The target is adenosylmethionine decarboxylase from Gammaproteobacteria, and its sequence is: MSTRSSNRRHAALAGRHLLIECFGGHADLDAETLESLLRASAAAGGATVLSCHLHGFGAGRGVTGVALLAESHITVHTWPERGYAAFDVFMCGNCEARQAATIIEQAVPGATVDIHAVDRPRSGDRP

The binder is a nanobody, its residues counted straight along the chain, and it starts as: QVQLVESGGGLVQPGRSLRLSCAASGYNLQYLLVAWYRQAPGKQRELVASIDYEGSTKYADSVKGRFTISRDNGKNTVYLQMNSLKPEDTAVYYCNVAGNQYWGQGTQVTVSS

Co-folded model of the target and the binder:
């Protein structure tokens, strides 16, 4: 009884973490354009951007970056040589993480996008 | 399959205006940093104007006050309104999402009397 009640309370407080795999045009975006996308995604999720930090590795070498949010973060890393970009959206329960992911998906309609969602903390399963 | 197509160029006299259009497929321009560039013969391609997801704009010093970038999200189209054209504005104009390495044919703007 008590263990299951505790798990429900943890799930109600859980943040949502979306791991977003993009195959296509996201991988070719530069740091300045990815900053625009991260900020648009944060706004759609109802999050407040504190700062963004992105680093381009040079022409054709990709970008890594983060939007720091009052509600957690959104990150990106791109591999243009593989046509692949990895985003993650981590937001607290007051935000709409799925809406942020929708903006990322919609930005490049022809891309193949796969999303895996994890609640954090995860209930009942500790390594 | 990203495609950005420029149109609206032409031959005009100094002091006249042109409006360039950039239509896109494969990118949703409302969320991205979109820019107009130009390349005159024998010169490097240079940034002319940009617009971000909030509609914030930047301009090269040589065009400030004469050129205006804008976006119509419903048409997924970005425009460059070019007023008070000068012979120095003669170039092929390109639009792109910043960082994208695939350039279209561009649209020629020639300002000559």
């Amino acid at each position: 009884m008590s263990t299951r009640s505790s798990n429900r309370r943890h799930a109600a407080l859980a943040g949502r973490h979306l791991l977003i795999e993009c195959f296509g045009g996201h991988a070719d975006l530069d740091a300045e354009t990815l900053e625009s996308l991260l900020r648009a995604s944060a706004a759609a999720g109802g999050a407040t951007v504190l700062s963004c930090h992105l680093h381009g590795f040079g022409a054709g070498r990709g970008v890594t970056g983060v939007a720091l949010l009052a509600e957690s973060h959104i990150t990106v890393h791109t591999w243009p040589e593989r046509g692949y970009a990895a985003f993650d959206v981590f937001m607290c329960g007051n935000c709409e993480a799925r809406q942020a992911a929708t903006i990322i998906e919609q930005a490049v309609p022809g891309a193949t996008v796969d999303i895996h969602a994890v609640d954090r903390p995860r209930s009942g399963d500790r390594p | 399959q990203v495609q950005l197509v420029e149109s609206g160029g032409g031959l005009v006299q100094p002091g006249r205006s042109l409006r360039l259009s950039c239509a896109a497929s494969g990118y949703n321009l409302q969320y991205l940093l979109v820019a107009w560039y130009r390349q005159a013969p024998g010169k490097q391609r240079e940034l002319v104007a940009s617009i971000d997801y909030e509609g914030s704009t930047k301009y090269a010093d040589s065009v400030k006050g004469r050129f205006t970038i804008s976006r119509d999200n419903g048409k997924n189209t970005v425009y460059l309104q070019m007023n008070s054209l000068k012979p120095e504005d003669t170039a092929v104009y390109y639009c792109n999402v910043a960082g994208n390495q695939y350039w279209g044919q561009g649209t020629q703007v020639t300002v000559s009397s």

Every structure and every outcome I describe comes from a computer model and not from a measurement, so treat the effects as likely but unverified; whether any of these designs really binds is unknown.

The first mutant has one swap, methionine in place of Tyr27, in the binder's first CDR loop. Once that swap is made, the binder is predicted to grip the target more tightly than the starting design does, so it becomes the running best. Tyr27 lies against the target's Leu29 and Val108. Met27 keeps Leu29 but gives up Val108, and the gains turn up in the third CDR loop: Ala98 now touches Leu29, Gln101 touches Asp28, and Tyr102 hydrogen-bonds to Asp28. My inference is that the slimmer, still greasy methionine leaves that loop more room to settle.

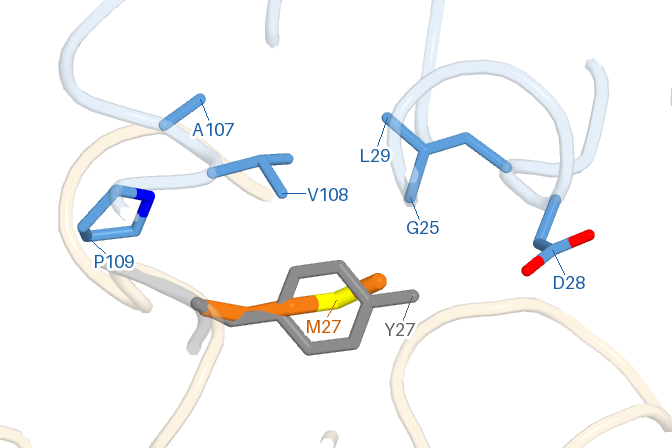
Methionine in place of Tyr27, with the old side chain in gray, the new one in orange and the target's residues, including Leu29 and Val108, in blue. The close-ups each come from a single predicted structure, whose polar contacts are dashed; some don't hold up in repeat predictions, and the text doesn't count them.

The next mutant pairs two swaps, tyrosine in place of Asn28 in the first loop and glutamine in place of Tyr53 in the second. It is this pair whose consequences are reported here: predicted binding worsens greatly, and the running best stays. Before the change, Asn28 sits against the target's Ala107 and the two backbones hydrogen-bond, while Tyr53 lies over Ser36, Arg39 and Ala40, its backbone bonding to Ser36. Afterwards the model can't place either new side chain with any certainty. Tyrosine is much bulkier than asparagine, which may upset that close backbone contact, but this mutant alone can't say which swap does the harm.

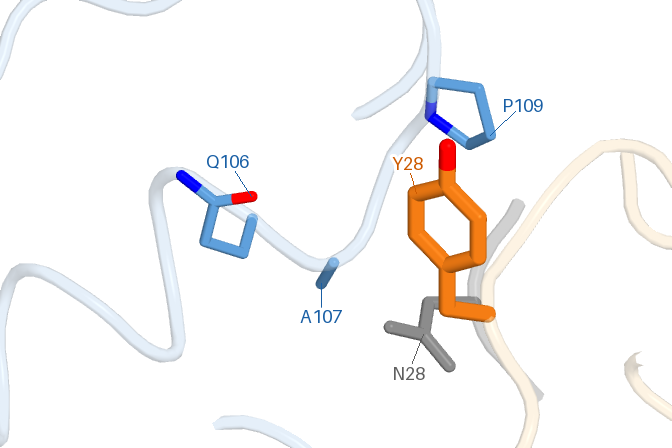
Tyrosine in place of Asn28, with the target's Gln106, Ala107 and Pro109.

Now two swaps within the first loop, serine in place of Gly26 and phenylalanine in place of Leu32. The double variant's engagement with the target likely fades, and by a large margin, so it is set aside. Gly26 only grazes the target's Val108 and Pro109; Leu32 rests on Thr33. Neither replacement gets a position we can trust. Both add bulk, which may be the trouble, but the two effects can't be separated here.

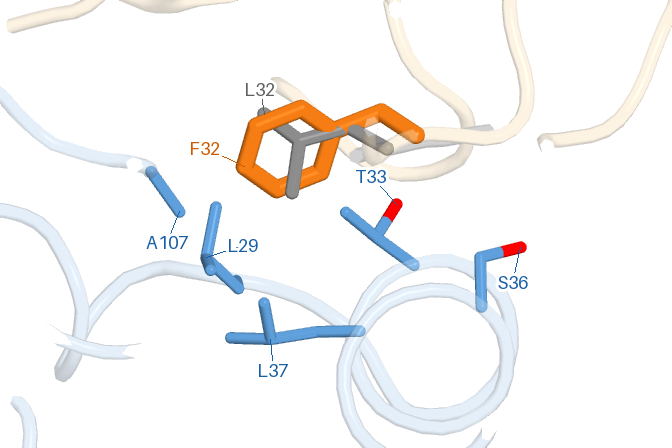
Phenylalanine in place of Leu32, with the target's Leu29, Thr33, Ser36, Leu37 and Ala107.

Next comes glutamine in place of Tyr53, this time by itself. Following this swap, the complex with the target is predicted to be more stable, and the mutant becomes the running best. Gln53 covers the same three target residues, Ser36, Arg39 and Ala40. What changes is the bond to Ser36, which came from the tyrosine's backbone and now comes from the glutamine's side chain. A polar side chain plausibly suits this polar patch. It also throws suspicion back on tyrosine at position 28, since the swap that accompanied it there helps when made alone.

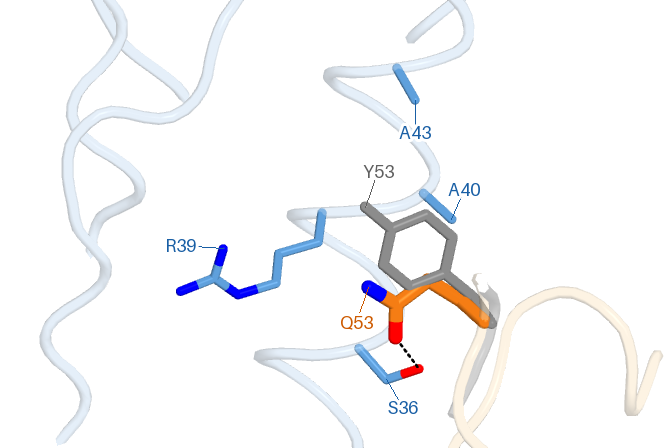
Glutamine in place of Tyr53, with the target's Ser36, Arg39, Ala40 and Ala43.

The following mutant puts lysine in place of Leu33, still in the first loop. Carrying this swap, the binder forms a predicted interaction with the target that is far weaker than that of the running best, which therefore stands. That may surprise you, because on paper lysine gains something: Leu33 merely lies against the target's Glu32, while Lys33 does that and adds a salt bridge to it. So the contacts don't explain the loss. One possible reason is the cost of putting a charge where a greasy side chain was.

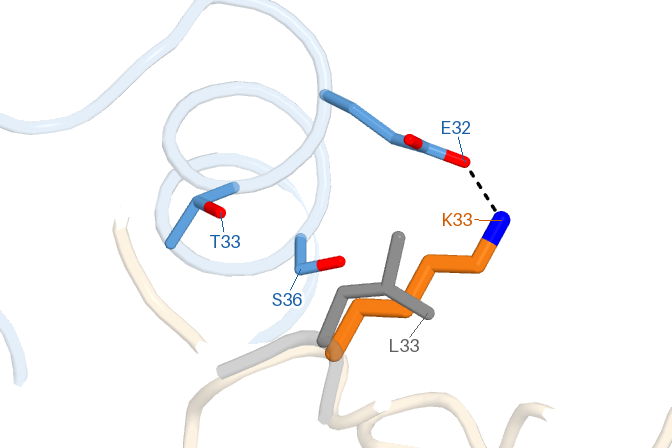
Lysine in place of Leu33, with the target's Glu32, Thr33 and Ser36.

Back to position 26, with glutamate in place of Gly26. Once this swap is made, the binder is expected to grip the target much more loosely than the running best does, and it isn't kept. The glycine has only a glancing contact with Val108 and Pro109, so little is there to lose directly, and the model is unsure where the glutamate goes. Glycine has no side chain at all, and perhaps this stretch of loop has no space for one.

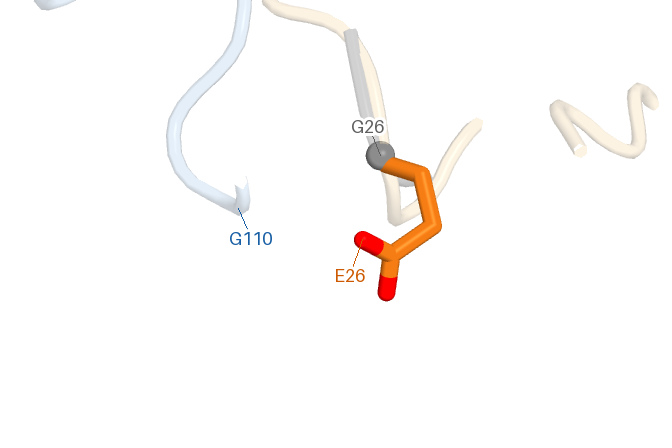
Glutamate in place of Gly26, with the target's Gly110.

Over to the third loop, and asparagine in place of Gly99. It is this swap whose consequences come next: computed binding worsens sharply, and the running best holds its place. The backbone at 99 hydrogen-bonds to the target's Asp30 both before and after. The damage shows up nearby, where Tyr102 loses both its hydrogen bond to Asp28 and its packing there. An added side chain at 99 may be pushing the loop out of shape.

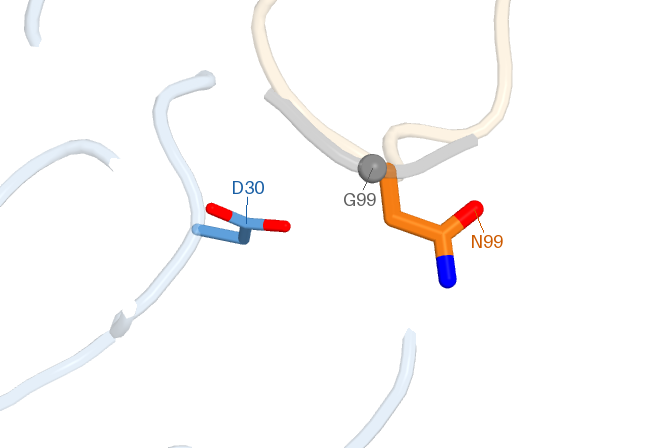
Asparagine in place of Gly99, with the target's Asp30.

One residue earlier, we try isoleucine in place of Ala98. The variant's engagement with the target likely fades, again by a lot, and nothing is carried forward. Ala98 is a small residue in a close spot, touching Leu29 while its backbone bonds to Thr33. Isoleucine is considerably larger, and the model no longer offers a dependable position for it. Crowding is the simple guess.

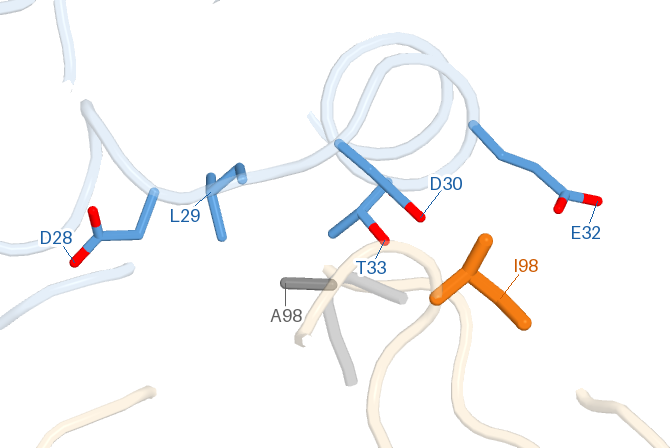
Isoleucine in place of Ala98, laid onto the earlier design's pose, with the target's Asp28, Leu29, Asp30, Glu32 and Thr33.

The same isoleucine in place of Ala98 returns, now with tyrosine in place of Met27, which restores the starting residue there. Following this pair of swaps, the complex is predicted to be much less stable, and the running best is unchanged. Met27's contact with Leu29 and Ala98's contacts with Leu29 and Thr33 all lose their clear picture. Isoleucine at 98 is already enough to do this alone, so the pair teaches us little about position 27.

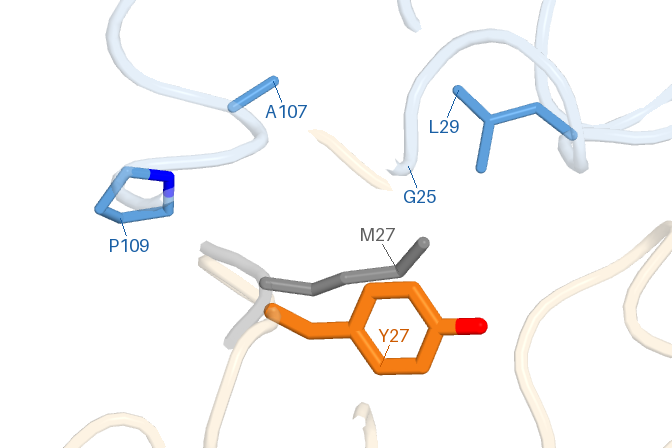
Tyrosine in place of Met27, laid onto the earlier design's pose, with the target's Gly25, Leu29, Ala107 and Pro109.

Now a very conservative mutant, isoleucine in place of Leu32. Carrying it, the binder forms a modelled interaction with the target that is much weaker than that of the running best, so it is dropped. Leu32 rests on the target's Thr33, and isoleucine's place there is uncertain. The two side chains are equally greasy and equal in size, differing only in where they branch, so shape is the likeliest reason I can offer.

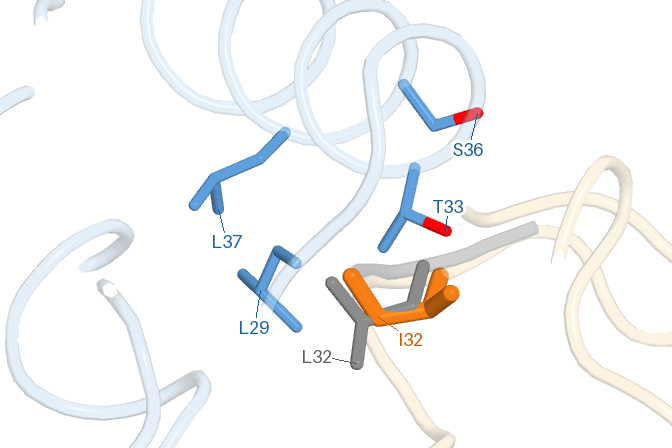
Isoleucine in place of Leu32, with the target's Leu29, Thr33, Ser36 and Leu37.

At the same position, tyrosine in place of Leu32. Once this swap is made, the binder is predicted to grip the target far more loosely than the running best does, and leucine stays. The contact with Thr33 again gives way to an unclear placement. Tyrosine is larger, flat and partly polar, so it departs from leucine's shape even more than isoleucine does.

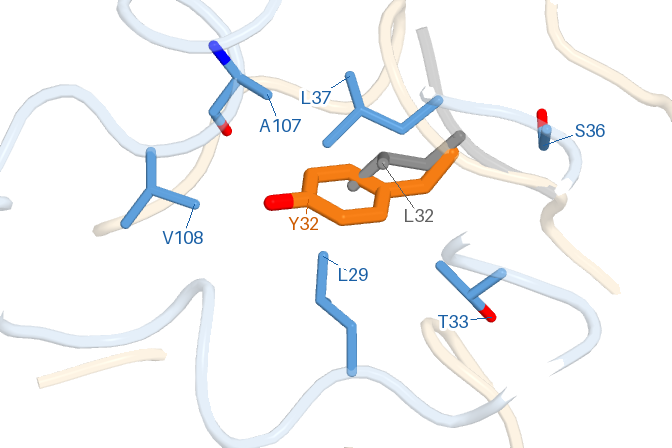
Tyrosine in place of Leu32, laid onto the earlier design's pose, with the target's Leu29, Thr33, Ser36, Leu37, Ala107 and Val108.

Then serine in place of Gly26, without a partner. It is this single swap we are judging: predicted binding worsens greatly, and the glycine remains. So serine here is enough to do harm without any change at 32. Gly26's light touch on Val108 and Pro109 can't account for so large an effect. Even a small side chain seems unwelcome, which suggests the loop itself depends on glycine.

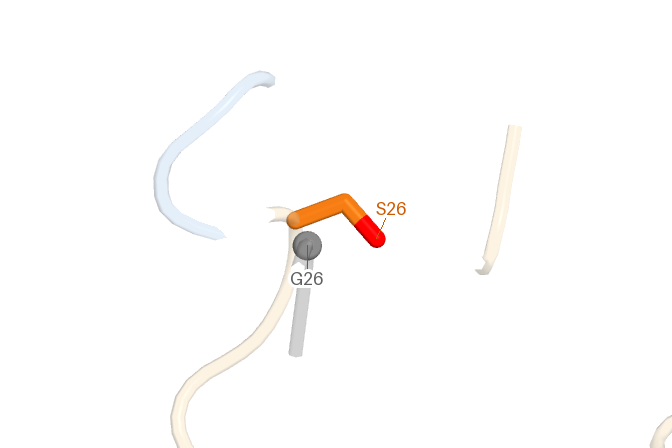
Serine in place of Gly26, where no target residue is close enough to be drawn.

The next mutant combines tyrosine in place of Gln53, undoing an earlier swap, with phenylalanine in place of Gly99. The double variant's engagement with the target likely fades, and heavily, so the running best stays put. Lost from clear view are Gln53's hydrogen bond to Ser36, its packing on Ser36, Arg39 and Ala40, and the backbone bond from Gly99 to Asp30. The bulk of phenylalanine at 99 may matter, as asparagine fails there too, but the two swaps aren't separated.

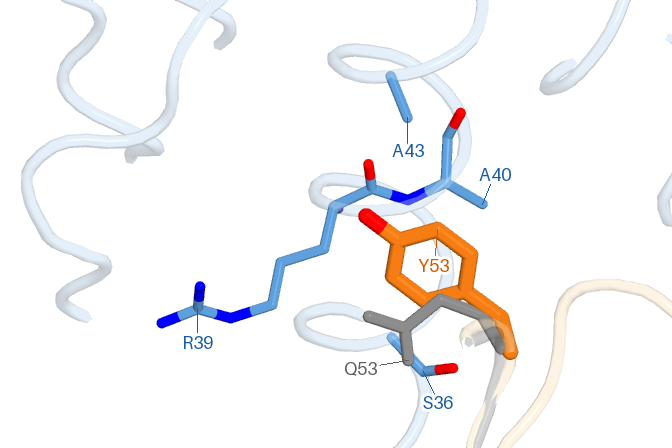
Tyrosine in place of Gln53, laid onto the earlier design's pose, with the target's Ser36, Arg39, Ala40 and Ala43.

Two neighbours change together next, lysine in place of Tyr31 and alanine in place of Leu32. Following these swaps, the complex is expected to be far less stable, and neither is kept. Tyr31 is a busy residue, lying over Ala40, Ile103, Gln106 and Ala107 and hydrogen-bonding to Gln106. Lysine lacks the aromatic ring that could cover such a patch, and alanine is much smaller than leucine. Either could be to blame, and the model places neither reliably.

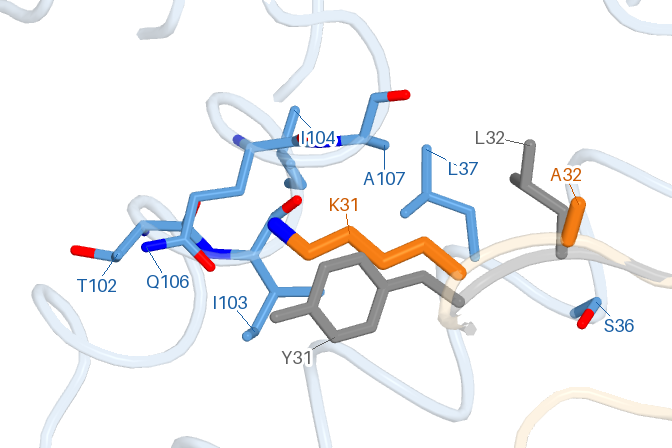
Lysine in place of Tyr31 and alanine in place of Leu32, laid onto the earlier design's pose, with target residues including Ser36, Leu37, Ile103, Gln106 and Ala107.

Position 32 once more, with methionine in place of Leu32. Carrying it, the binder forms a predicted interaction that is much weaker than that of the running best, which survives again. Methionine is greasy too, but longer and unbranched, and its position against Thr33 is unclear. Greasiness alone evidently isn't enough here; the model seems to want leucine's particular shape.

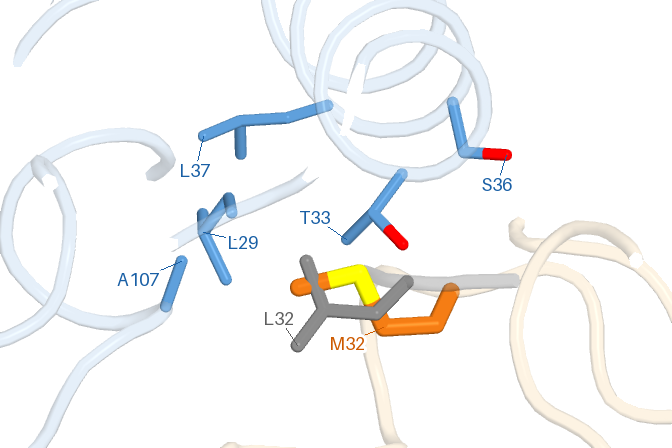
Methionine in place of Leu32, with the target's Leu29, Thr33, Ser36, Leu37 and Ala107.

Next door, methionine in place of Leu33. Once it is made, the binder is predicted to grip the target more loosely than the running best does. This is a plain loss, not a large one, and the swap is not carried forward. Leu33 lies firmly against Glu32, whereas Met33 only brushes Glu32, Thr33 and Ser36. The more flexible methionine probably fits less snugly.

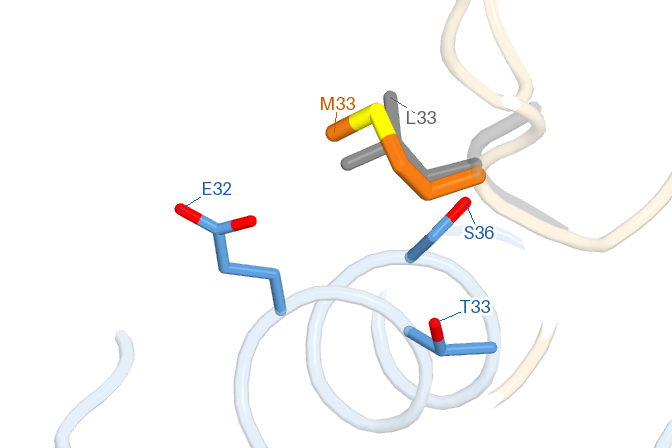
Methionine in place of Leu33, with the target's Glu32, Thr33 and Ser36.

Now two swaps in the third loop, glycine in place of Ala98 and arginine in place of Gln101. It is this pair whose effect we want: predicted binding improves by a large margin, and the mutant becomes the running best. Gly98 gives up Ala98's packing on Leu29, keeps the backbone bond to Thr33 and gains a backbone-to-backbone bond with Asp30, replacing the one Gly99 had. Arg101 still lies on Asp28 and adds a salt bridge. Met27 also reaches Gly25 and Val108. Opposite charges at Arg101 and Asp28 are an obvious likely contributor, but the pair shares the credit.

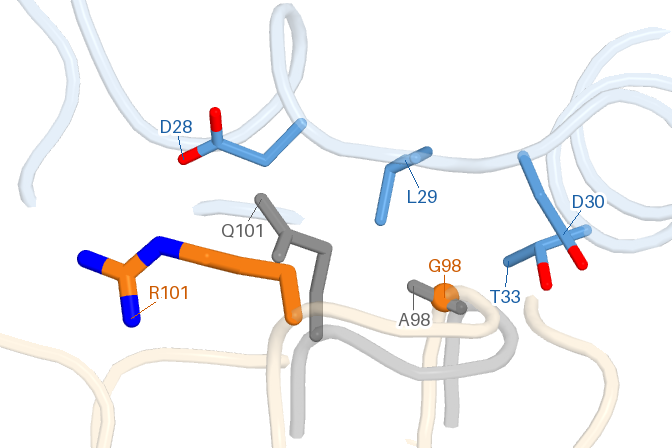
Glycine in place of Ala98 and arginine in place of Gln101, with the target's Asp28, Leu29, Asp30 and Thr33.

From there, valine in place of Arg101. The variant's engagement with the target likely fades, by a large margin, and arginine stays. Val101 has no charge to offer Asp28, and it only skims Asp30. Met27 also loses Gly25, and Gly98 loses its backbone bond with Asp30. The side chain of Asn28 does pick up a hydrogen bond to the backbone of Gln106, but that evidently doesn't compensate. Losing the charge pairing is the likeliest reason.

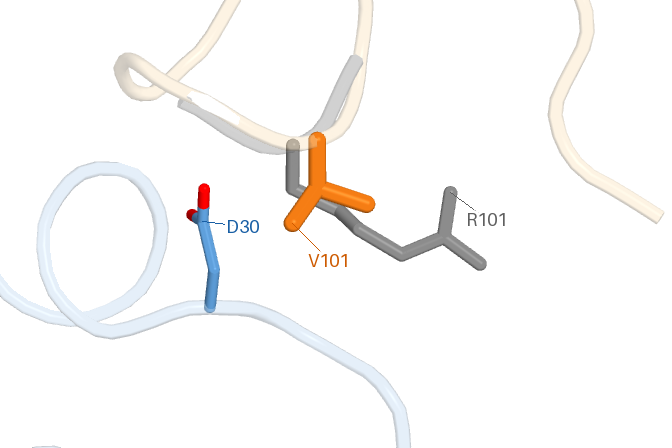
Valine in place of Arg101, the old binder laid onto the new pose, with the target's Asp30.

That leaves the mutant with Met27, Gln53, Gly98 and Arg101 as the best overall, predicted to bind far better than the starting design, and its sequence is: QVQLVESGGGLVQPGRSLRLSCAASGMNLQYLLVAWYRQAPGKQRELVASIDQEGSTKYADSVKGRFTISRDNGKNTVYLQMNSLKPEDTAVYYCNVGGNRYWGQGTQVTVSS

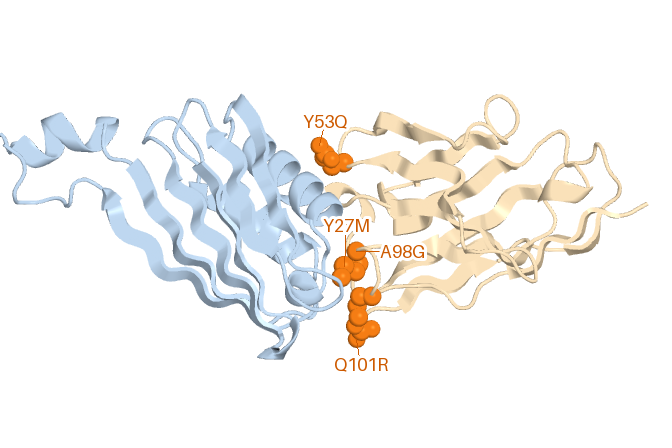
The whole final complex, with the target in pale blue, the binder in pale orange and the side chains that differ from the start as orange spheres.

So what does this target want from a binder, as far as the predictions go? They favor a greasy, shape-matched first loop. Leucine at 32 is the strictest demand: isoleucine, tyrosine and methionine each fail alone, and phenylalanine and alanine fail in company. Leucine is also favored at 33, where methionine costs something and lysine far more, salt bridge or not. Methionine beats tyrosine at 27 in the one clean comparison. Tyr31 covers a broad patch around Ile103 and Ala107 and looks worth keeping, though it was only ever changed alongside Leu32. Asn28 is best left alone too, with tyrosine there the probable culprit in its pair.

In the second loop, the predictions favor glutamine at 53, a polar side chain that can bond to Ser36. In the third, they favor a positive charge at 101 facing Asp28; valine there is a large step back. Position 98 wants something small. Isoleucine is clearly too much, while glycine's own share of the gain remains unknown because it arrived with the arginine.

Finally, avoid adding side chains at the glycines. At 26, serine and glutamate each do great harm, and at 99 asparagine does the same, with phenylalanine failing as part of a pair. These residues touch the target lightly or through backbone alone, yet the predictions favor leaving them bare.